The starting design was an antibody Fv modelled against a bacterial sulfurtransferase of the TusA family. Residues are numbered sequentially along each chain shown, not by an antibody convention.

Target sequence: MTGKTAFDREVDCYGLWCPMPIVKASEEMTRMEAGSVLKIISTDSAAEEDFRAWSRKTGNAFLECTRDGELLEIYIRKGA

Starting design: VH: EVQLEESGPELVRPGTSVKISCKASGYTSSLPIIGWVKQRPGHGFEWIGDILMEFDLITNNEKFRGKAILTADTSSSTAYMQLSSLTSEDSAVYFCARRLPGSDKTEYWGQGTSVTVSS VL: DIVLTQAAFSNPVTLGASASISCRSSKSYNPSLPYTYLYWYLQKPGQSPQLLIYQVSNRASGAPDRFSGSGSGTDFTLRISRVEAEDVGVYYCAQQDKRTLTFGGGTKLEIK

Here is the predicted structure of the unmutated complex.
């Protein structure tokens, strides 16, 4: 049995291209506590790679990316 | 109001490199993306690439891979572009611009930097 | 790669008349996505480009209301009602497709 990954906040990046999903996620993270999970909804096929690289640079934890057609749901935990 | 100031004109020799700068000034709460474009007479505008300054996330036009290197210094609000292995085809005016694709906000453009490569 | 085609010159217009500038894209936008990243810029003589229209039809901050954009698929149009002398310059369309930004060749507005 698989359920959806739990999350605390969501940012809608449908139809946006790099680097805009990163920009919106970064802005939302400023309003989040450490340990909270951000869900990003994206249609940019390269967003998974961007968010993995961004997480490494920022000390956030990349948790999961699920894909349904062109739709990506990316989950990242805010670090300390 | 944001203003983008580019470095001054460059007269350089073939085979060398040049680094031009784009400094944001004025009151701004965000300078997330600086793009660079090249303008030559008869060739219009060519997009070189964008840099998301805070995270050094770069999107390059493949045609400029190895030619243009984009960097940034967030502490000075300055973006840089280095052009390497210069040839006469690199002679152009280079503009920087602050862009927020998908937004209804104002775009800010630098005044342009003229680069002349002469033998 | 995308190619944006513009005529090099507009049909000459008299001051106060309307002008139209066309841009044809080699790639059709997907109508099921919420954004069509098609832009219009004006470069006046000796100046940096200025954004006039974003996402096909939205006026940028500071753009006069006599500028309007329209189009879909592969065909896009910038319209200028009541052309003024200050509108002289070269008009460029630009298209973002995913991560790539492409400019048209530019159309010079001519006033008779």
């Amino acid at each position: 049995m698989t359920g959806k990954t739990a999350f605390d906040r969501e940012v809608d990046c449908y139809g946006l291209w790099c680097p805009m999903p990163i920009v919106k996620a970064s802005e939302e993270m400023t309003r989040m506590e450490a340990g909270s999970v951000l869900k990003i909804i994206s249609t940019d096929s390269a967003a998974e790679e961007d968010f993995r690289a961004w997480s490494r640079k920022t000390g956030n934890a990349f948790l999961e990316c699920t894909r349904d057609g062109e739709l990506l749901e990316i989950y990242i935990r805010k670090g300390a | 109001e944001v203003q983008l100031e580019e470095s001054g004109p460059e007269l350089v020799r073939p085979g060398t490199s040049v680094k031009i700068s784009c400094k944001a000034s004025g009151y701004t709460s965000s300078l997330p993306i600086i793009g660079w474009v090249k303008q030559r007479p008869g060739h219009g505008f060519e997009w070189i690439g964008d840099i998301l300054m805070e995270f050094d996330l770069i999107t390059n036009n493949e045609k400029f891979r190895g030619k243009a290197i984009l960097t940034a210094d967030t502490s000075s609000s300055t973006a840089y572009m280095q052009l390497s292995s210069l040839t006469s085809e690199d002679s152009a005016v280079y503009f920087c611009a602050r862009r927020l694709p998908g937004s209804d906000k104002t775009e800010y453009w630098g005044q342009g930097t003229s680069v002349t490569v002469s033998s | 790669d995308i190619v944006l085609t513009q005529a090099a010159f507009s049909n000459p217009v008299t001051l106060g008349a309307s002008a139209s500038i066309s841009c044809r894209s080699s790639k059709s936008y997907n109508p099921s996505l919420p954004y069509t990243y098609l832009y219009w810029y004006l470069q006046k003589p000796g100046q940096s480009p200025q954004l006039l229209i974003y996402q096909v039809s939205n006026r940028a901050s500071g753009a006069p209301d006599r500028f309007s954009g329209s189009g879909s698929g592969t065909d896009f149009t910038l319209r200028i009602s009541r052309v003024e002398a200050e509108d002289v310059g070269v008009y460029y369309c630009a298209q973002q497709d995913k991560r790539t930004l492409t400019f048209g060749g530019g159309t010079k507005l001519e006033i008779k």

The heavy chain lay against a largely nonpolar, mostly helical face of the target. Heavy Ile33, Leu52 and Leu57 together covered target Pro19, Ile22 and Val23, and heavy Phe55 reached from Ile22 toward Trp54. The light chain met the target loop running from Tyr14 to Cys18, with light Arg99 extending to target Asp44 and Asp50. All structures and binding effects described here were computed rather than measured, and may be mistaken.

The starting design was the first reference. Each step made one edit to the reference, and only edits predicted to improve binding were carried forward.

## Step 1: light Leu101

The variant with phenylalanine in place of light Leu101, in CDR-L3, was predicted to engage the target about as strongly as the reference did. Neither side chain made a lasting contact with the target, so the added ring apparently had nothing to act on.

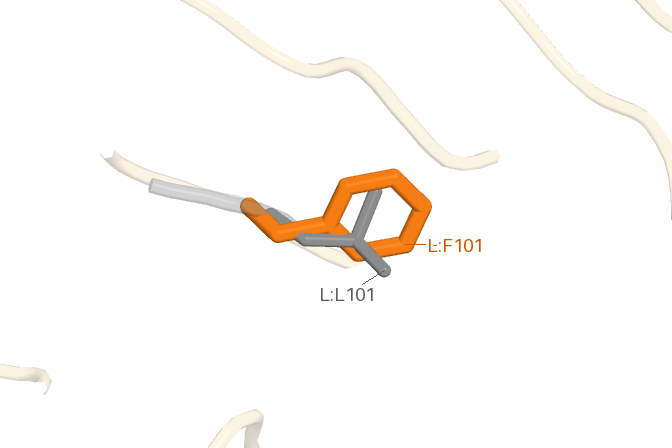
Phenylalanine in place of light Leu101, with the old side chain gray and the new one orange; target residues, blue in these close-ups, are too distant to appear here. In every panel, a dashed line is a polar contact in that particular model; the description keeps to bonds found in a majority of the models.

## Step 2: light Arg99

The variant with isoleucine in place of light Arg99, in CDR-L3, showed greatly reduced predicted binding. Arginine had rested against target Cys18 and Ala46 while forming salt bridges with Asp44 and Asp50. The variant could not be placed reliably on the target, so its contacts were unknown. A short, uncharged side chain cannot pair with those carboxylates, which suggested that the charge pairing helped anchor the Fv.

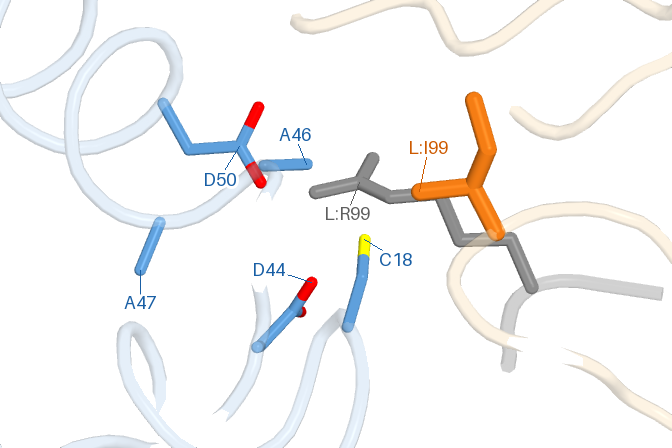
Isoleucine in place of light Arg99, with target Cys18, Asp44, Ala46, Ala47 and Asp50.

## Step 3: heavy Ile33

The variant with threonine in place of heavy Ile33, in CDR-H1, was predicted to be about as good a binder as the reference. Both residues touched target Pro19. Threonine shares the branched shape of isoleucine and retains a methyl group, which may have sufficed against the proline ring.

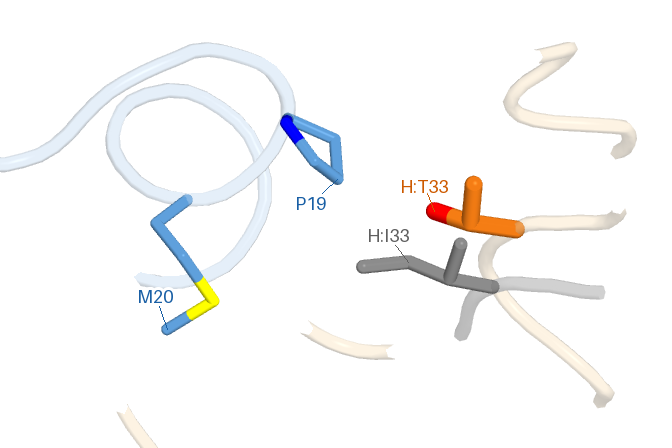
Threonine in place of heavy Ile33, with target Pro19 and Met20.

## Step 4: light Pro34

With tryptophan in place of light Pro34, in CDR-L1, predicted binding fell. Proline had sat against target Tyr14 and Gly15. Tryptophan kept Gly15 and reached Trp17 and Thr43, but left Tyr14, as did the neighbouring light Leu33. The compact, rigid proline may have held this loop in a shape suited to Tyr14, an advantage that the indole's new contacts did not repay.

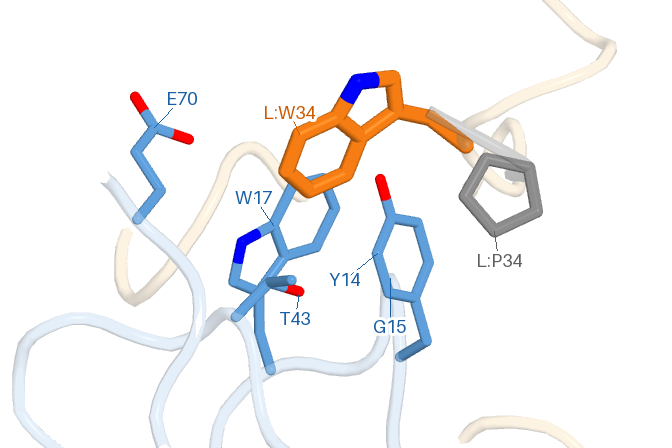
Tryptophan in place of light Pro34, with target Tyr14, Gly15, Trp17, Thr43 and Glu70.

## Step 5: light Tyr35

The variant with serine in place of light Tyr35, in CDR-L1, was predicted to engage the target less strongly than the reference did. Tyrosine had covered target Gly15 and Leu16, whereas serine touched Trp17 instead. Light Pro34 also lost target Tyr14, and light Tyr37 lost its hydrogen bond to the Gly15 backbone, although heavy Leu31 gained contact with target Val23. Removing the broad ring seemed to unsettle the fit of the surrounding loop.

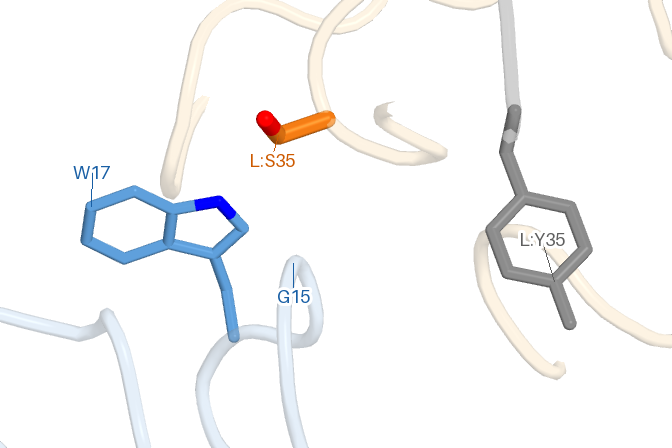
Serine in place of light Tyr35, with the old binder overlaid on the new pose and target Gly15 and Trp17 drawn.

## Step 6: heavy Pro101

The variant with threonine in place of heavy Pro101, in CDR-H3, showed improved predicted binding. Proline had only grazed target Met20, whereas threonine packed against it, and heavy Leu31 gained contact with target Val23. Freeing the backbone from the proline ring may have let the heavy chain settle closer to these nonpolar helical residues. This variant became the reference.

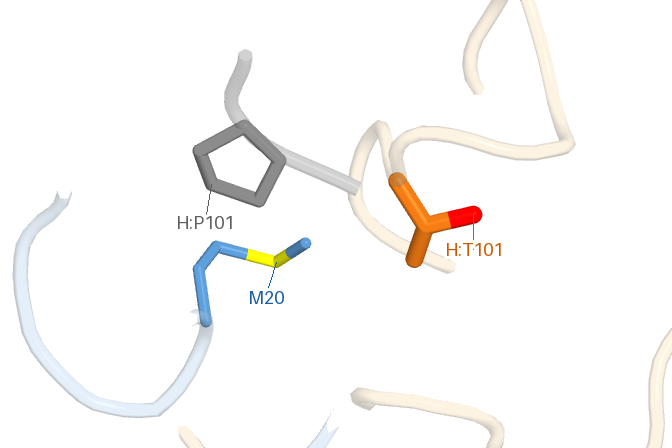
Threonine in place of heavy Pro101, with the old binder overlaid on the new pose and target Met20 drawn.

## Step 7: heavy Phe55

The variant with tyrosine in place of heavy Phe55, in CDR-H2, was predicted to be about as good a binder as the reference. Both rings lay against target Ile22, Ser26, Trp54 and Thr58. Tyrosine added a hydrogen bond to Ser26, but a backbone hydrogen bond to target Lys57 disappeared, as did a contact between light Leu33 and target Thr43. The shared aromatic ring seemed to matter more than the hydroxyl.

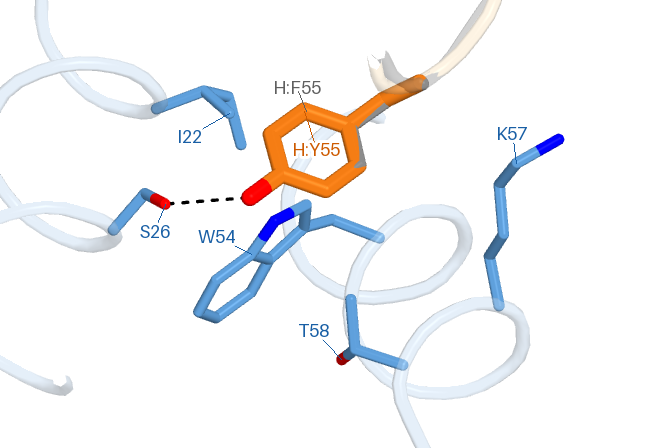
Tyrosine in place of heavy Phe55, with target Ile22, Ser26, Trp54, Lys57 and Thr58.

## Step 8: heavy Phe55

With leucine in place of heavy Phe55, predicted binding fell sharply. Leucine retained target Trp54 but lost Ile22, Ser26, Thr58 and the backbone hydrogen bond to Lys57. Heavy Leu52 also parted from target Val23, light Leu33 from Thr43, and light Tyr35 from Gly15. Nonpolar character alone was apparently insufficient, and a broad, flat ring seemed necessary to span these helical residues.

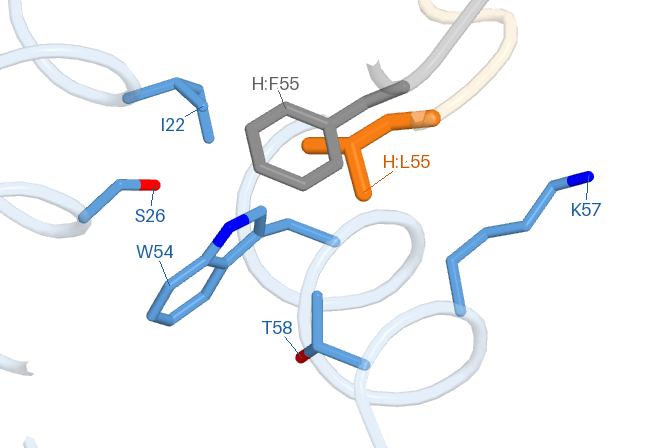
Leucine in place of heavy Phe55, with target Ile22, Ser26, Trp54, Lys57 and Thr58.

## Step 9: light Tyr37

The variant with phenylalanine in place of light Tyr37, in CDR-L1, was predicted to engage the target more strongly than the reference did. The ring stayed against target Trp17, while the hydrogen bond to the Gly15 backbone was lost. The contacts alone did not explain the gain. A hydroxyl must shed water on burial, and this hydrogen bond may not have covered that cost. The variant became the reference.

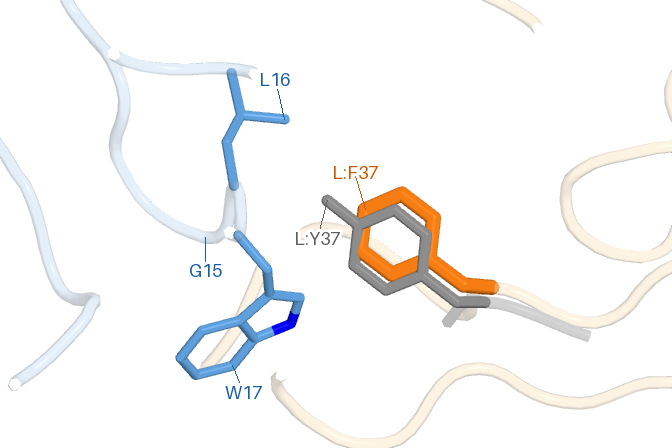
Phenylalanine in place of light Tyr37, with target Gly15, Leu16 and Trp17.

## Step 10: heavy Phe55

The variant with tyrosine in place of heavy Phe55, now made alongside light Phe37, showed essentially unchanged predicted binding. Tyrosine kept target Ile22, Trp54 and Thr58 and exchanged packing on Ser26 for a hydrogen bond. It also made a backbone hydrogen bond to target Lys57, absent from this reference. As in step 7, polar bonding to Ser26 brought no evident benefit.

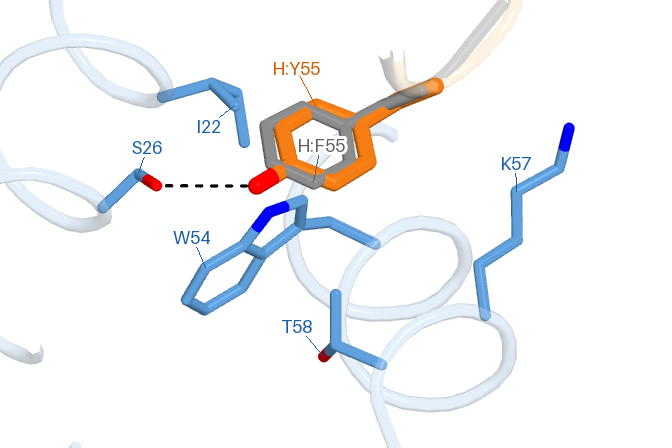
Tyrosine in place of heavy Phe55, with target Ile22, Ser26, Trp54, Lys57 and Thr58.

## Step 11: light Asp97

The variant with phenylalanine in place of light Asp97, in CDR-L3, was predicted to be about as good a binder as the reference. Neither residue was in consistent contact with the target. This probably explained why trading a negative charge for an aromatic ring mattered so little, even near light Arg99.

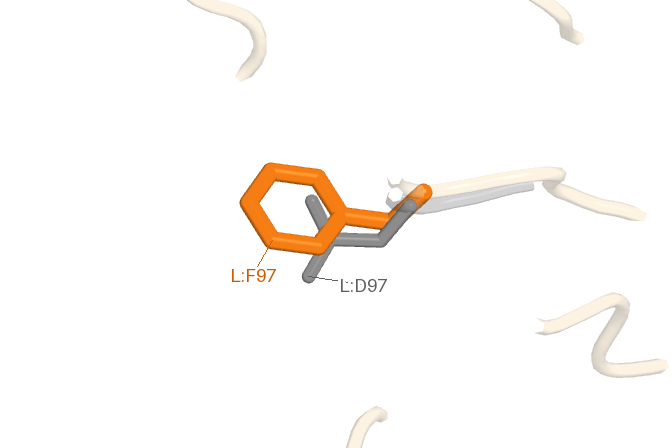
Phenylalanine in place of light Asp97, with no target residue near enough to be drawn.

## Step 12: light Ser32

With glycine in place of light Ser32, in CDR-L1, predicted binding stayed about level. Both residues merely brushed target Tyr14, so the serine side chain appeared to contribute little at this edge of the interface.

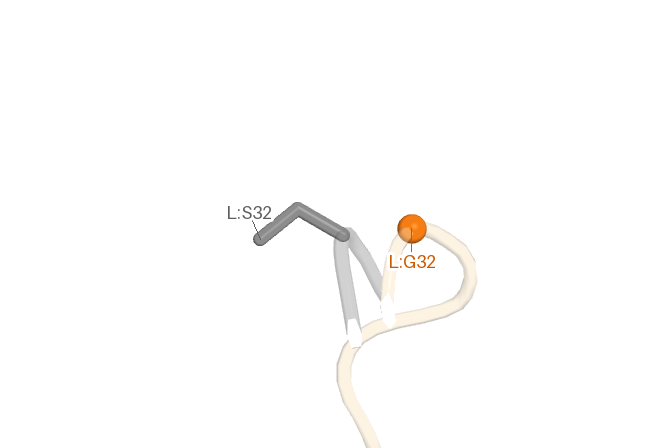
Glycine in place of light Ser32, with no target residue near enough to be drawn.

## Step 13: light Thr36

The variant with isoleucine in place of light Thr36, in CDR-L1, was predicted to engage the target about as strongly as the reference did. Neither side chain had a persistent target contact. The adjacent light Phe37 gained contact with target Leu16, but this was apparently too minor to alter the outcome.

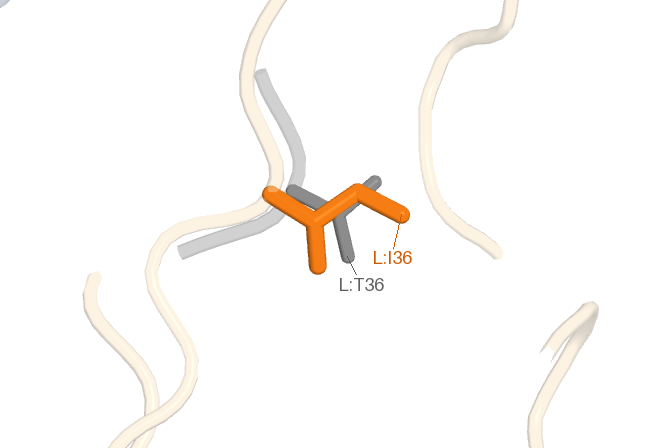
Isoleucine in place of light Thr36, with no target residue near enough to be drawn.

## Step 14: heavy Leu52

The variant with phenylalanine in place of heavy Leu52, in CDR-H2, showed reduced predicted binding. Like leucine, the ring touched target Pro19, Ile22 and Val23, but its neighbours gave way. Heavy Phe55 lost target Ser26, and heavy Leu57 lost target Cys18 and Pro19. Leucine probably filled this space already, so that the extra bulk displaced the rest of the loop.

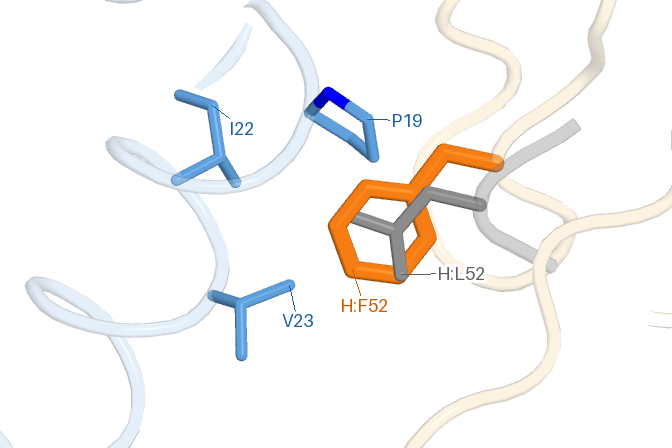
Phenylalanine in place of heavy Leu52, with target Pro19, Ile22 and Val23.

## Step 15: heavy Phe55

The variant with leucine in place of heavy Phe55, now made alongside light Phe37, was predicted to be a weaker binder than the reference. Leucine touched target Trp54 and Lys57 but gave up Ile22, Ser26 and Thr58, and heavy Leu57 lost target Pro19 and Ile22. The penalty was milder than in step 8, but again suggested that the ring both covered the helices and steadied nearby contacts.

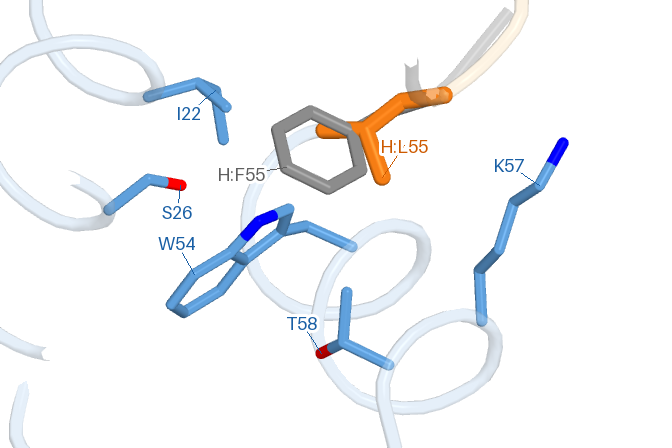
Leucine in place of heavy Phe55, with target Ile22, Ser26, Trp54, Lys57 and Thr58.

## Step 16: heavy Leu57

With methionine in place of heavy Leu57, in CDR-H2, predicted binding rose. Leucine had touched target Cys18, Pro19, Ile22 and Asp50. Methionine kept Ile22 and Asp50, released Cys18 and Pro19, and reached Trp54. Its longer, flexible side chain and polarizable sulfur may have suited the indole well enough to outweigh those losses and that of a salt bridge between heavy Asp56 and target Lys57. This variant became the reference.

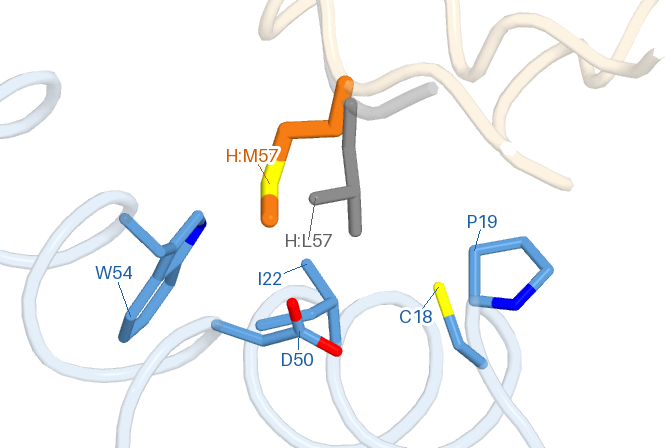
Methionine in place of heavy Leu57, with target Cys18, Pro19, Ile22, Asp50 and Trp54.

## The resulting design

The best design carried threonine in place of heavy Pro101, phenylalanine in place of light Tyr37, and methionine in place of heavy Leu57. It was predicted to bind far better than the starting design, and its interface was modelled with confidence.

Final design: VH: EVQLEESGPELVRPGTSVKISCKASGYTSSLPIIGWVKQRPGHGFEWIGDILMEFDMITNNEKFRGKAILTADTSSSTAYMQLSSLTSEDSAVYFCARRLTGSDKTEYWGQGTSVTVSS VL: DIVLTQAAFSNPVTLGASASISCRSSKSYNPSLPYTFLYWYLQKPGQSPQLLIYQVSNRASGAPDRFSGSGSGTDFTLRISRVEAEDVGVYYCAQQDKRTLTFGGGTKLEIK

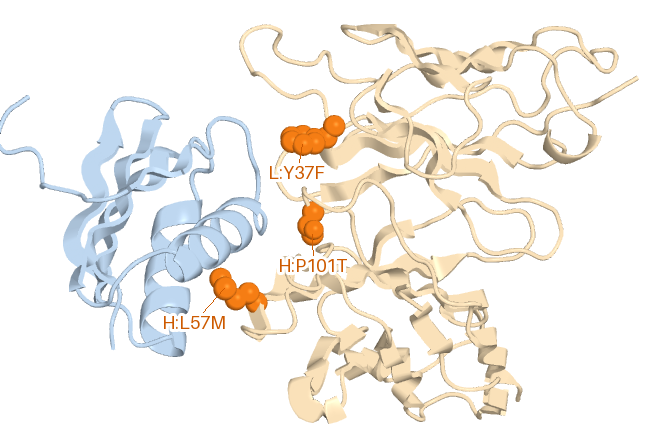
The whole final complex, with the target pale blue, the binder pale orange and the side chains that differ from the start as orange spheres.

## What the predictions favored

On the target's helical face, the predictions favored closely fitted nonpolar side chains. Heavy position 55 needed an aromatic ring across target Ile22, Ser26, Trp54 and Thr58, with phenylalanine and tyrosine serving equally. Heavy position 52 suited leucine over target Pro19, Ile22 and Val23, and heavy position 57 suited a flexible methionine reaching Trp54. Threonine was preferred to proline at heavy position 101, although its contact with target Met20 was not evident in the final model.

On the light chain, the predictions favored Arg99 paired with target Asp44 and Asp50, a compact Pro34 beside target Tyr14, the Tyr35 ring over Gly15 and Leu16, and Phe37 against Trp17. Edits at light positions 32, 36, 97 and 101, which had little or no target contact, made no clear difference, nor did threonine at heavy position 33.

The changes to avoid, by these predictions, were above all replacing light Arg99 with a short nonpolar residue or removing the ring at heavy position 55, followed by shrinking light Tyr35 or adding a bulky ring at heavy position 52 or light position 34. At the positions tested, the target appeared to reward well-matched packing more than hydrogen bonds from a tyrosine hydroxyl.